# Side-chain replacements in an antibody Fv against a hydrogenase formation chaperone

The target was an archaeal chaperone of the HypC/HybG/HupF family, whose members help assemble hydrogenases. The site addressed by the antibody Fv lay across several β-strands and their adjoining loops.

Target sequence: MCLAIPGKIIEIKGSTAVIDYGFEKREANASLIDDLKVGDFVIVNAGFVMDKVPEEQALKSLEAWKNAGKNG

Starting Fv: VH: QVQLVQSGAEVKKPGASVKVSCKGSGYLSDEDTIHWVRQAPGQRLEWIGEILLIFGVAKYNQKFKGRVTLTVDISASTAYMELSSLRSEDTAVYYCARLPTGKENAGKPPIWGQGTLVTVSS VL: DVVMTQSPLSLPVTPGEPASISCRSSQSLYSEYFGNHLNWYLQKPGQSPQLLIYGGSNRASGVPDRFSGSGSGTDFTLKISRVEAEDVGVYYCMQDLYFPFTFGQGTKVEIK

Co-folded model of the target and the binder:
Amino acid sequence: MCLAIPGKIIEIKGSTAVIDYGFEKREANASLIDDLKVGDFVIVNAGFVMDKVPEEQALKSLEAWKNAGKNG
Amino acid sequence: QVQLVQSGAEVKKPGASVKVSCKGSGYLSDEDTIHWVRQAPGQRLEWIGEILLIFGVAKYNQKFKGRVTLTVDISASTAYMELSSLRSEDTAVYYCARLPTGKENAGKPPIWGQGTLVTVSS
Amino acid sequence: DVVMTQSPLSLPVTPGEPASISCRSSQSLYSEYFGNHLNWYLQKPGQSPQLLIYGGSNRASGVPDRFSGSGSGTDFTLKISRVEAEDVGVYYCMQDLYFPFTFGQGTKVEIK
Repeated sequence: MCLAIPGKIIEIKGSTAVIDYGFEKREANASLIDDLKVGDFVIVNAGFVMDKVPEEQALKSLEAWKNAGKNG
Repeated sequence: QVQLVQSGAEVKKPGASVKVSCKGSGYLSDEDTIHWVRQAPGQRLEWIGEILLIFGVAKYNQKFKGRVTLTVDISASTAYMELSSLRSEDTAVYYCARLPTGKENAGKPPIWGQGTLVTVSS
Repeated sequence: DVVMTQSPLSLPVTPGEPASISCRSSQSLYSEYFGNHLNWYLQKPGQSPQLLIYGGSNRASGVPDRFSGSGSGTDFTLKISRVEAEDVGVYYCMQDLYFPFTFGQGTKVEIK
């Protein structure tokens, strides 16, 4: 799995999701994954939500990225 | 300029199926989503579903799930809506449309097909 | 599904006079990121719908200044300051925040 930084879905409008990375928010297309909801952590690639990530793993990845001060 | 051109009117008997095409021309991106909306005579507009062109992934109004299938032929820039087990109440004008979504696309004019009349009669 | 309720359903007007159409939704159409997601469409006789107002109050490109939208959350209003003959048709409010997207019943505006 080629991992990007995971983000948290904070809003969904139709098939458009807002992903919060802490340092910024981005829109992504949510059509590819069924049953996405606000609060889910996800990986986005090329503007599309590609996968869900378990919350504990996502929070660890975000904390590690924030503390390292670099792009993973 | 992007235009959406739909196939011509159809007359069907109850129980049959209909497949309406919606061909895009101009700068219709493969990453666009095509929506399908219908309007029965004298009735409000009703959203049927949407299809993401690049992946052919569809979302449906639950009212129609099981009877409607949305597909795409990317190479032809054409989306299709097939409605099965037709009933008289399915008589309507069927539209395809590109509707702007998200903050960055808000306010851009939507693009609507000209509509396709489907008549279901015995 | 979000229920959209328009009032009035029929609106005969004299050219040059104002018109006002209300739309109420069964759920708030406001979100922190997206704002208000209430759109107004005009469907002229024999034509596809055309967008007039998006986001509750923003005129779409090319729409005359006589059209204005107001309201927030669950209560929205479309106003036409001076109705012209070309404004006849059916006006629909539409919400695009929640699937399925839903439309109001329509308000038929016609010259009396």

Binder residues are prefixed VH or VL and numbered sequentially along each chain. On the target, the strands presented E11, K13, T16, V18, E27 and F48, while the loops presented G14, S15 and the stretch from A30 to D34. All structures and effects on binding were a prediction model's estimates, not measurements. Each mutant was compared with the parent sequence, meaning the best design up to that point.

## CDR-H2 and CDR-L3 at the target's loops

Per the model, combining VH L52F, VH K59F and VL F99S probably lowered affinity. In the parent sequence, VH L52 rested on target F48, and VL F99 covered target G14 and S15. VH K59 formed a hydrogen bond to the backbone of target S31 and a salt bridge with target D34, neither of which a phenylalanine side chain can make. The mutant could not be placed reliably on the target, and no single replacement could be blamed.

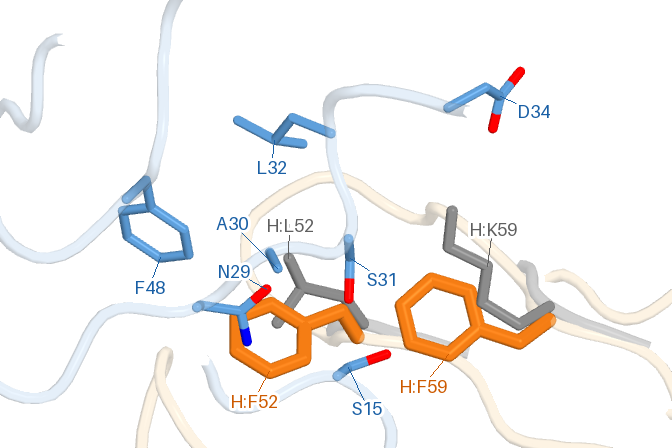
VH K59F and VH L52F, laid onto the parent's pose near target S31, D34 and F48, with old side chains gray, new ones orange and target residues blue. The close-ups each come from a single predicted structure, whose polar contacts are dashed; some don't hold up in repeat predictions, and the text doesn't count them.

If VL F99D was made alone, the Fv was predicted to bind worse. No dependable pose emerged, but the original contact suggested a reason. Target G14 has no side chain, so a nonpolar group can lie close against its backbone, and a small, charged aspartate was probably a poor substitute for the ring.

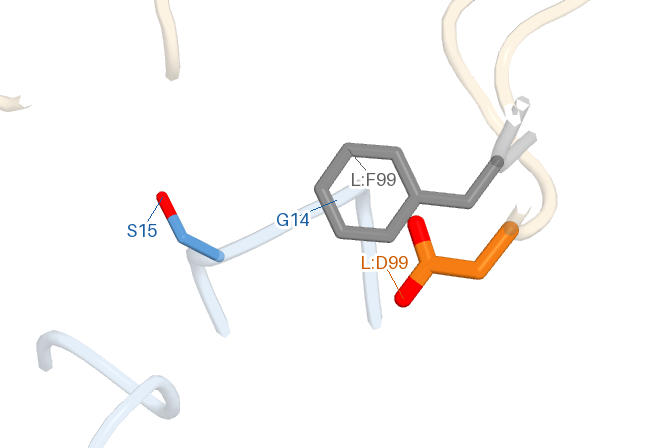
VL F99D beside target G14 and S15.

## CDR-H3 and CDR-L1 across the strands

In silico, VH T101N with VH G102H was expected to lower affinity. The original residues only grazed target K13 and T16, with VH G102 also approaching target E27. The mutant's placement was uncertain, and such light contacts did not explain the decline.

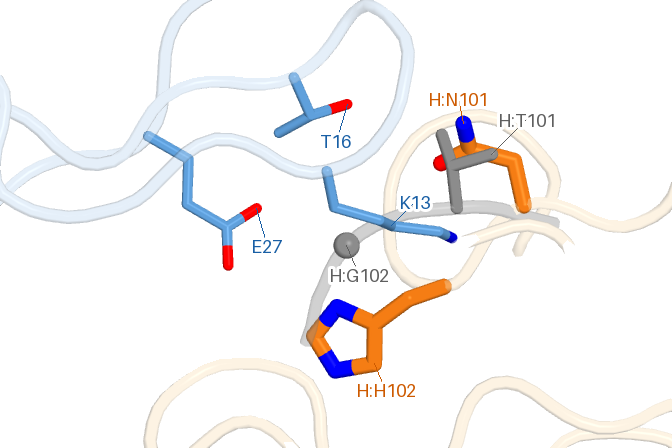
VH T101N and VH G102H near target K13, T16 and E27.

With the parent sequence as the baseline, VL F34E lowered predicted affinity. The phenylalanine had lain across target K13, T16 and V18, whose carbon atoms offer a small nonpolar surface. Glutamate gave no convincing pose, which suggested that covering this surface mattered more here than offering the lysine an opposite charge.

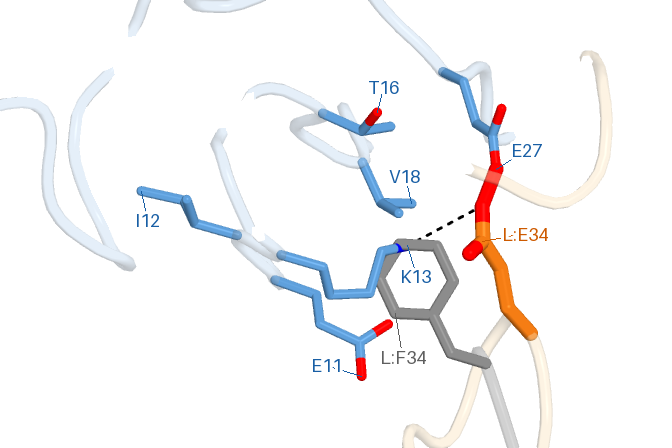
VL F34E near target K13, T16 and V18.

The mutant carrying VH L52D and VL Y33F, set against the parent sequence, was modelled as a far weaker binder. Its pose was unresolved. The first replacement put a charge where leucine had met target F48, and the second removed the hydroxyl from a ring lying against target V18 and E27. Either could have been costly, and the starting Fv remained the parent sequence.

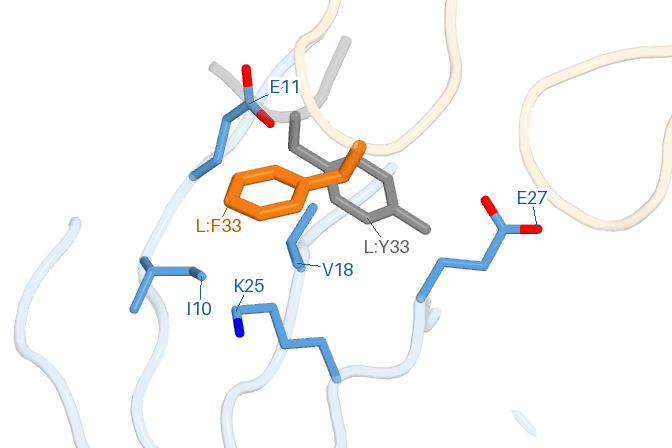
VL Y33F near target E11, V18 and E27.

## Around target E11, K13 and T16

Per the model, VL H37E probably boosted affinity greatly. Histidine had simply leaned against target K13, whereas glutamate kept that contact and added a salt bridge. VL D96 lost its packing against the same lysine, but the new charge pairing apparently outweighed this. The mutant became the parent sequence.

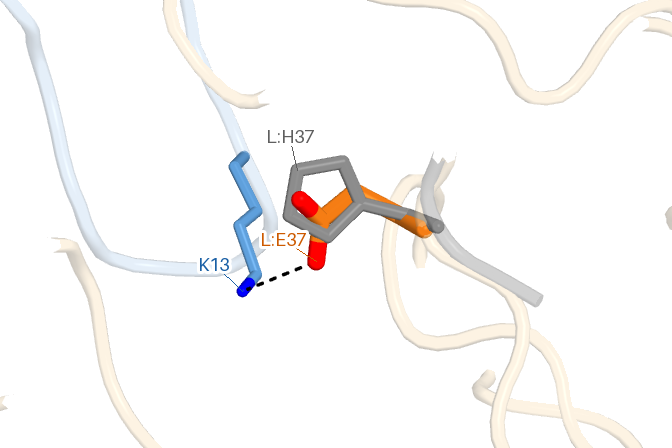
VL H37E beside target K13.

If VL E32D was then made, the Fv was expected to bind about equally well. Both residues formed a backbone hydrogen bond to target E11, and both held a negative charge near it. Shortening the side chain changed neither feature, and the replacement was not kept.

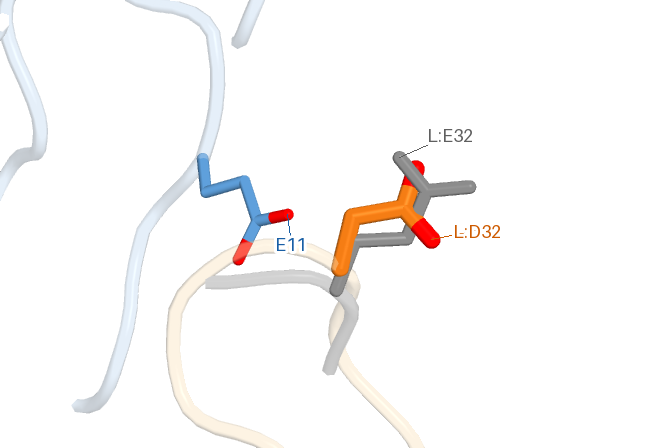
VL E32D beside target E11.

In silico, VH T101Q together with VL S31T raised predicted affinity. VH T101 had only brushed target K13, while the longer glutamine reached a hydrogen bond with target T16. VL T31 preserved the serine's hydrogen bond to target E11 and added packing against it. Elsewhere, VH L52 gained contact with target S31, and VL E32 no longer held its charge close to target E11. Both replacements were carried forward, although their contributions could not be separated.

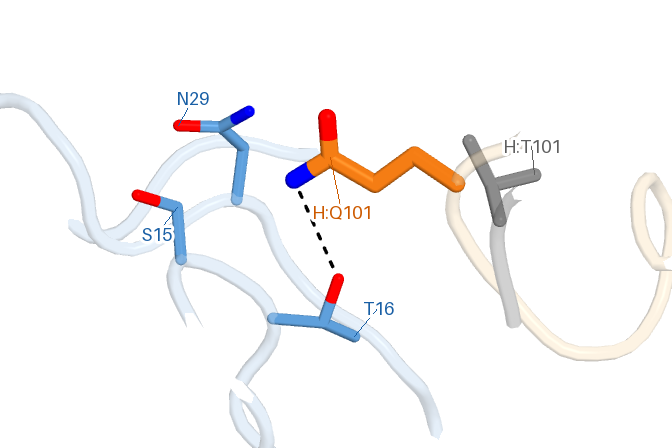
VH T101Q near target S15, T16 and N29.

Relative to this new parent sequence, VH T33L, VH E104L and VL E37S together raised computed affinity. Neither VH position had held a steady contact in the parent. Now VH L33 skimmed target S15, N29 and S31, while VH L104 lay against target E27 and bonded to it through the binder's backbone. Removing an acid from the neighborhood of that glutamate may have helped.

VL S37 stayed against target K13 with a hydrogen bond in place of the salt bridge, so that bridge was dispensable in this combination. VL F34 also gained contact with target E11, while VH V57 lost contact with target S31. All three replacements entered the parent sequence, with none individually shown to be responsible.

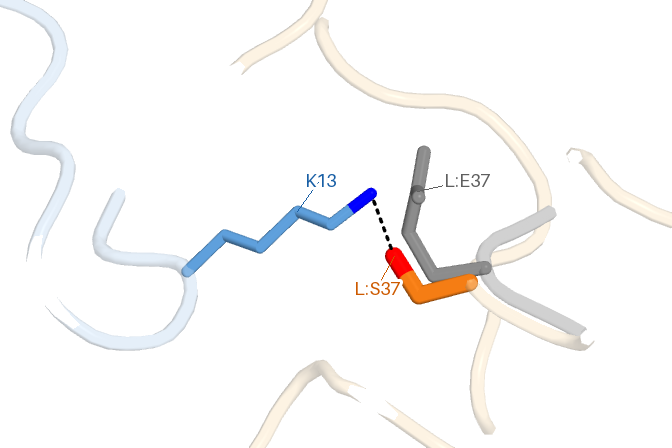
VL E37S beside target K13.

The VH Q101H mutant, set against the parent sequence, was predicted to be a roughly equivalent binder. Glutamine had formed hydrogen bonds to target T16 and the backbone of target S15, whereas histidine scarcely reached target T16. The contacts did not explain why this loss cost so little. Glutamine was retained.

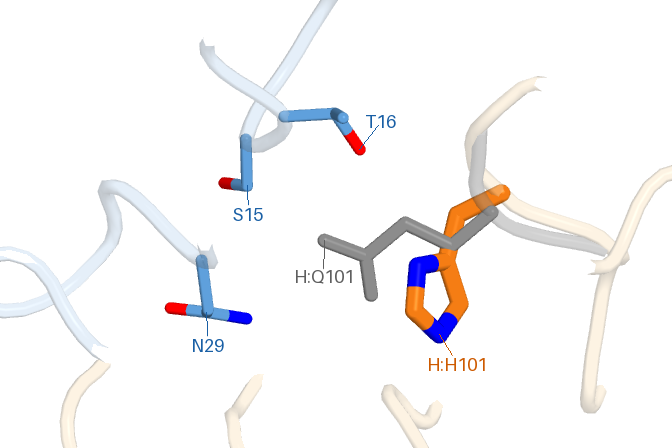
VH Q101H near target S15, T16 and N29.

Per the model, VH L104T, VL T31V and VL S37D together probably lowered affinity sharply. VH T104 lost hold of target E27. VL V31, similar to threonine in shape but lacking its hydroxyl, lost the hydrogen bond to target E11. VL D37 did not engage target K13 as glutamate and serine had, so negative charge alone did not secure that contact. New packing of VL Y33 on target K25 and VL F34 on target E27 evidently did not compensate, and the mutant was set aside.

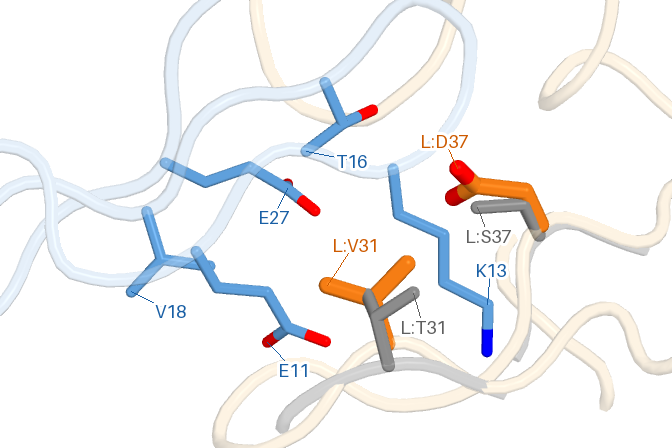
VL T31V and VL S37D near target E11, K13 and T16, with the parent laid onto the mutant's pose.

## The flanks at target F48 and E27

If VH F55T, VL T31I and VL L97V were made together, the Fv was predicted to bind far worse. VH T55 kept the contact with target L32 but not with target F48, which VH I54 also released. VL I31 touched target E11 and K13 but could not supply the threonine's hydrogen bond. VL V97 retained the backbone bond to target G14 while losing the leucine's contact with target K13. The salt bridge from VH K59 to target D34 disappeared as well, so the losses spanned both chains despite some new contacts from CDR-H2.

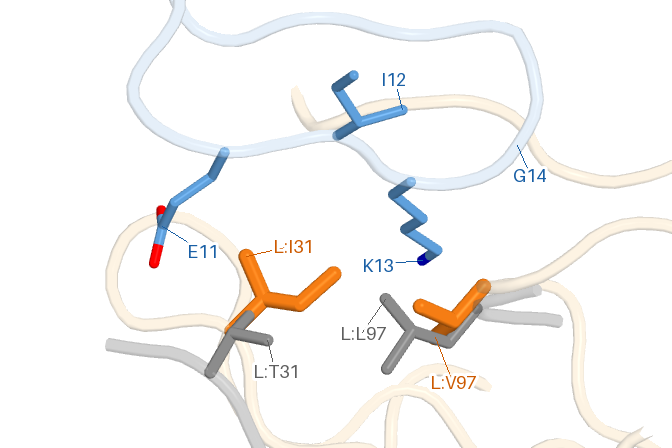
VL L97V and VL T31I near target E11, K13 and G14.

In silico, VH G102Y with VH L104G was expected to leave affinity about the same. Glycine gave up the leucine's contacts with target E27, but the new tyrosine lay against that residue and hydrogen-bonded to it. VH K103 also exchanged its backbone bond to target E27 for a salt bridge. One way of holding this glutamate seemed to substitute for another, and the parent sequence was kept.

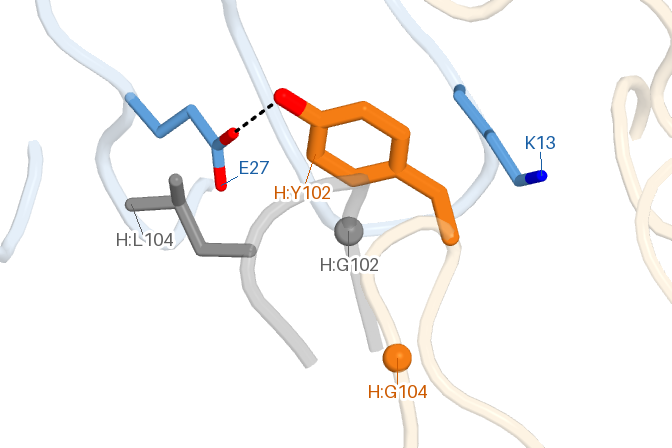
VH G102Y and VH L104G near target K13 and E27, with the parent laid onto the mutant's pose.

## The aromatic residues of VL and their neighbors

With the parent sequence as the baseline, VH K59L, VL F34V and VL F99S greatly lowered predicted affinity. These replacements removed the charge paired with target D34, the ring spanning target E11, K13, T16 and V18, and the ring over target G14 and S15. No reliable pose remained, and the share of each loss was unknown.

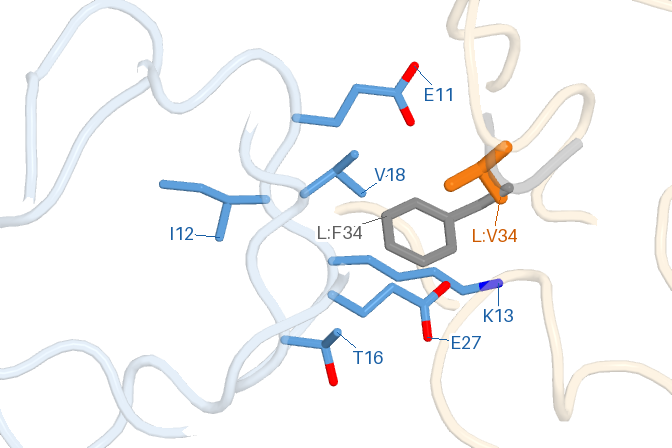
VL F34V near target E11, K13, T16 and V18.

The mutant carrying VL F34G and VL L97K, set against the parent sequence, was computed to be a much weaker binder. VL G34 made a backbone hydrogen bond to target E11 but had no side chain to cover the strands. VL K97 kept the backbone bond to target G14 and lost the packing against target K13, a residue of like charge. VL Y33 shifted from target E27 toward target I10 and K25, and VL S37 lost its hydrogen bond to target K13, suggesting a disturbance beyond the replaced positions.

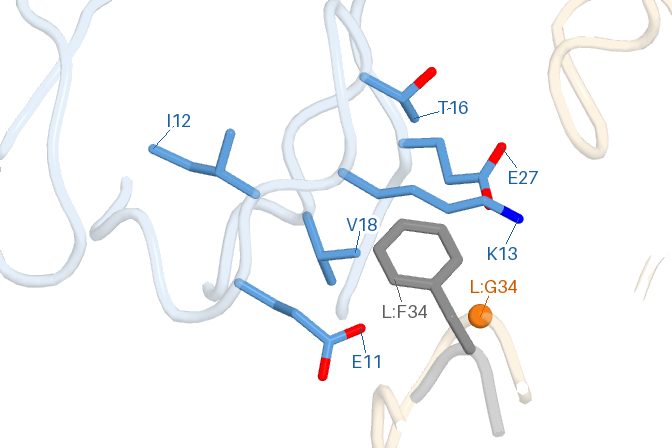
VL F34G near target E11, K13, T16 and V18.

Per the model, VL E32D with VL F99L probably made little difference to affinity. VL D32 again preserved the backbone bond to target E11. VL L99 lost contact with target S15 but still covered target G14, which suggested that a sizable nonpolar side chain could serve without being aromatic. Meanwhile, VH K59 traded its salt bridge with target D34 for a hydrogen bond to the backbone of target A30. Neither replacement was carried forward.

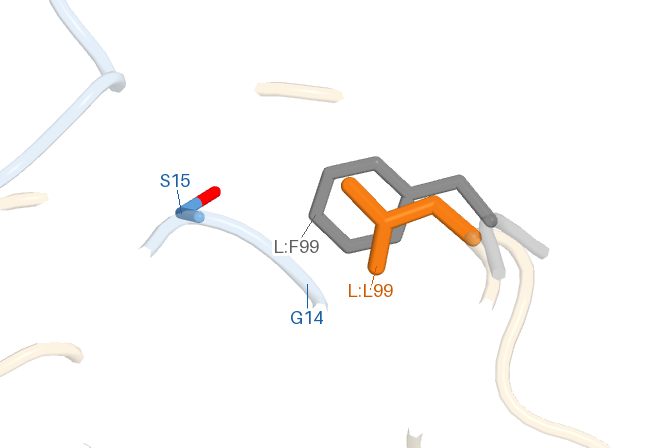
VL F99L beside target G14 and S15.

If VL Y33K and VL F34N were made, the Fv was expected to bind far worse. VL K33 kept the contacts with target E11 and V18 but lost the tyrosine's packing and hydrogen bond with target E27. VL N34 bonded to target E11 and still touched target K13, yet no longer covered target T16 and V18. The added polar bonds apparently could not replace the broad surfaces of the rings.

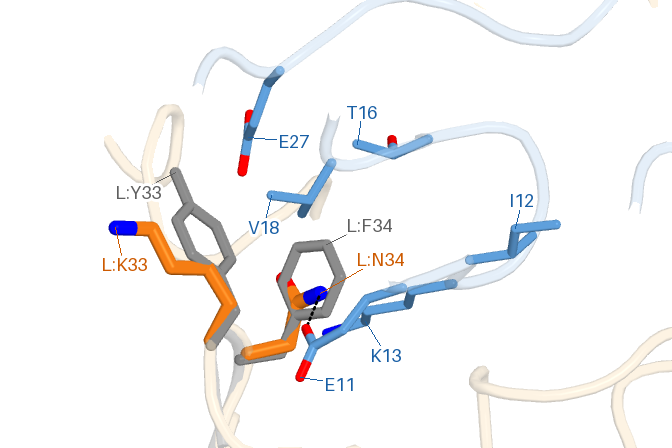
VL Y33K and VL F34N near target E11, K13, T16, V18 and E27.

In silico, VH E50L, VL E32R and VL F99L together were expected to lower affinity greatly. VH E50 had hydrogen-bonded to target S15, which a leucine side chain cannot do. Arginine might have attracted target E11, but there was no trustworthy pose in which to check. Because VL F99L had been tolerated earlier, suspicion fell on the other replacements or on the combination.

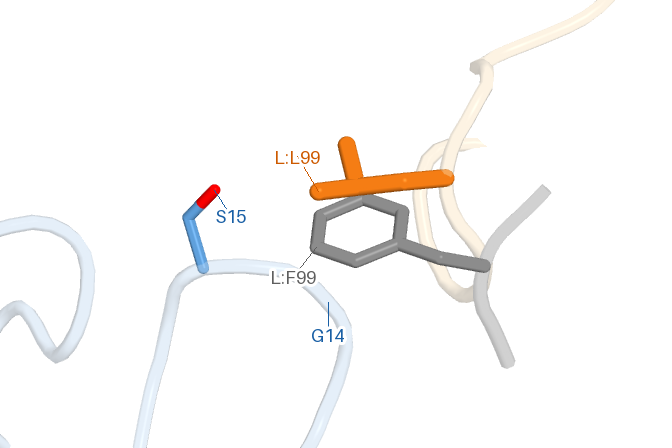
VL F99L near target G14 and S15.

## The whole interface

The best design carried VH T33L, VH T101Q, VH E104L, VL S31T and VL H37S, the last reached by way of glutamate. It was predicted to bind far better than the starting Fv, and its interface was modelled with confidence.

Final Fv: VH: QVQLVQSGAEVKKPGASVKVSCKGSGYLSDEDLIHWVRQAPGQRLEWIGEILLIFGVAKYNQKFKGRVTLTVDISASTAYMELSSLRSEDTAVYYCARLPQGKLNAGKPPIWGQGTLVTVSS VL: DVVMTQSPLSLPVTPGEPASISCRSSQSLYTEYFGNSLNWYLQKPGQSPQLLIYGGSNRASGVPDRFSGSGSGTDFTLKISRVEAEDVGVYYCMQDLYFPFTFGQGTKVEIK

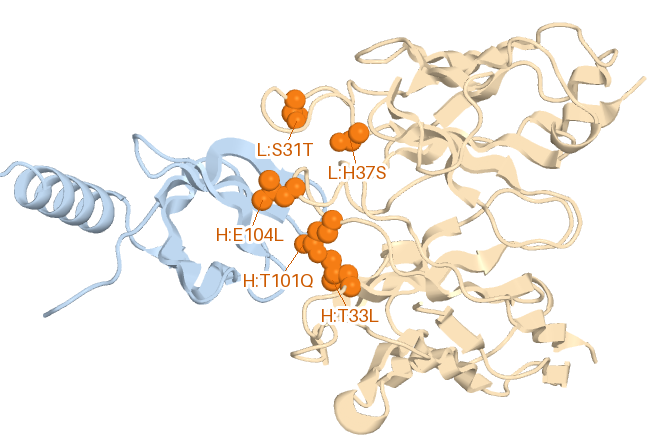
The final complex, with the target pale blue, the binder pale orange and side chains that differ from the start shown as orange spheres.

On the strands, the predictions favored broad rings bordered by polar partners. VL Y33 and VL F34 covered the surface around target V18, and a hydroxyl at VL position 31 bonded to target E11. Target K13 was held by VL D96, VL L97 and a side chain able to bond to it at VL position 37, either glutamate or, in the final combination, serine. CDR-H3 could engage target E27 through VH L104 or, about equally well, through VH Y102 with VH K103.

Around the loops, the predictions favored phenylalanine or leucine at VL position 99, over target G14. The best design also kept VH E50 at target S15, VH K59 at target S31 and D34, and the nonpolar VH L52, I54, F55 and V57 over target L32 and F48, although none of these binder residues was tested alone. VL position 32 accepted either acid, and VH position 101 accepted glutamine or histidine.

The clearest replacements to avoid were acids at VL positions 34 and 99, each of which lowered predicted affinity by itself. The combined mutants also argued, less directly, against removing the CDR-L1 rings, losing the hydroxyl at VL position 31, or putting small polar side chains into the nonpolar patch of CDR-H2.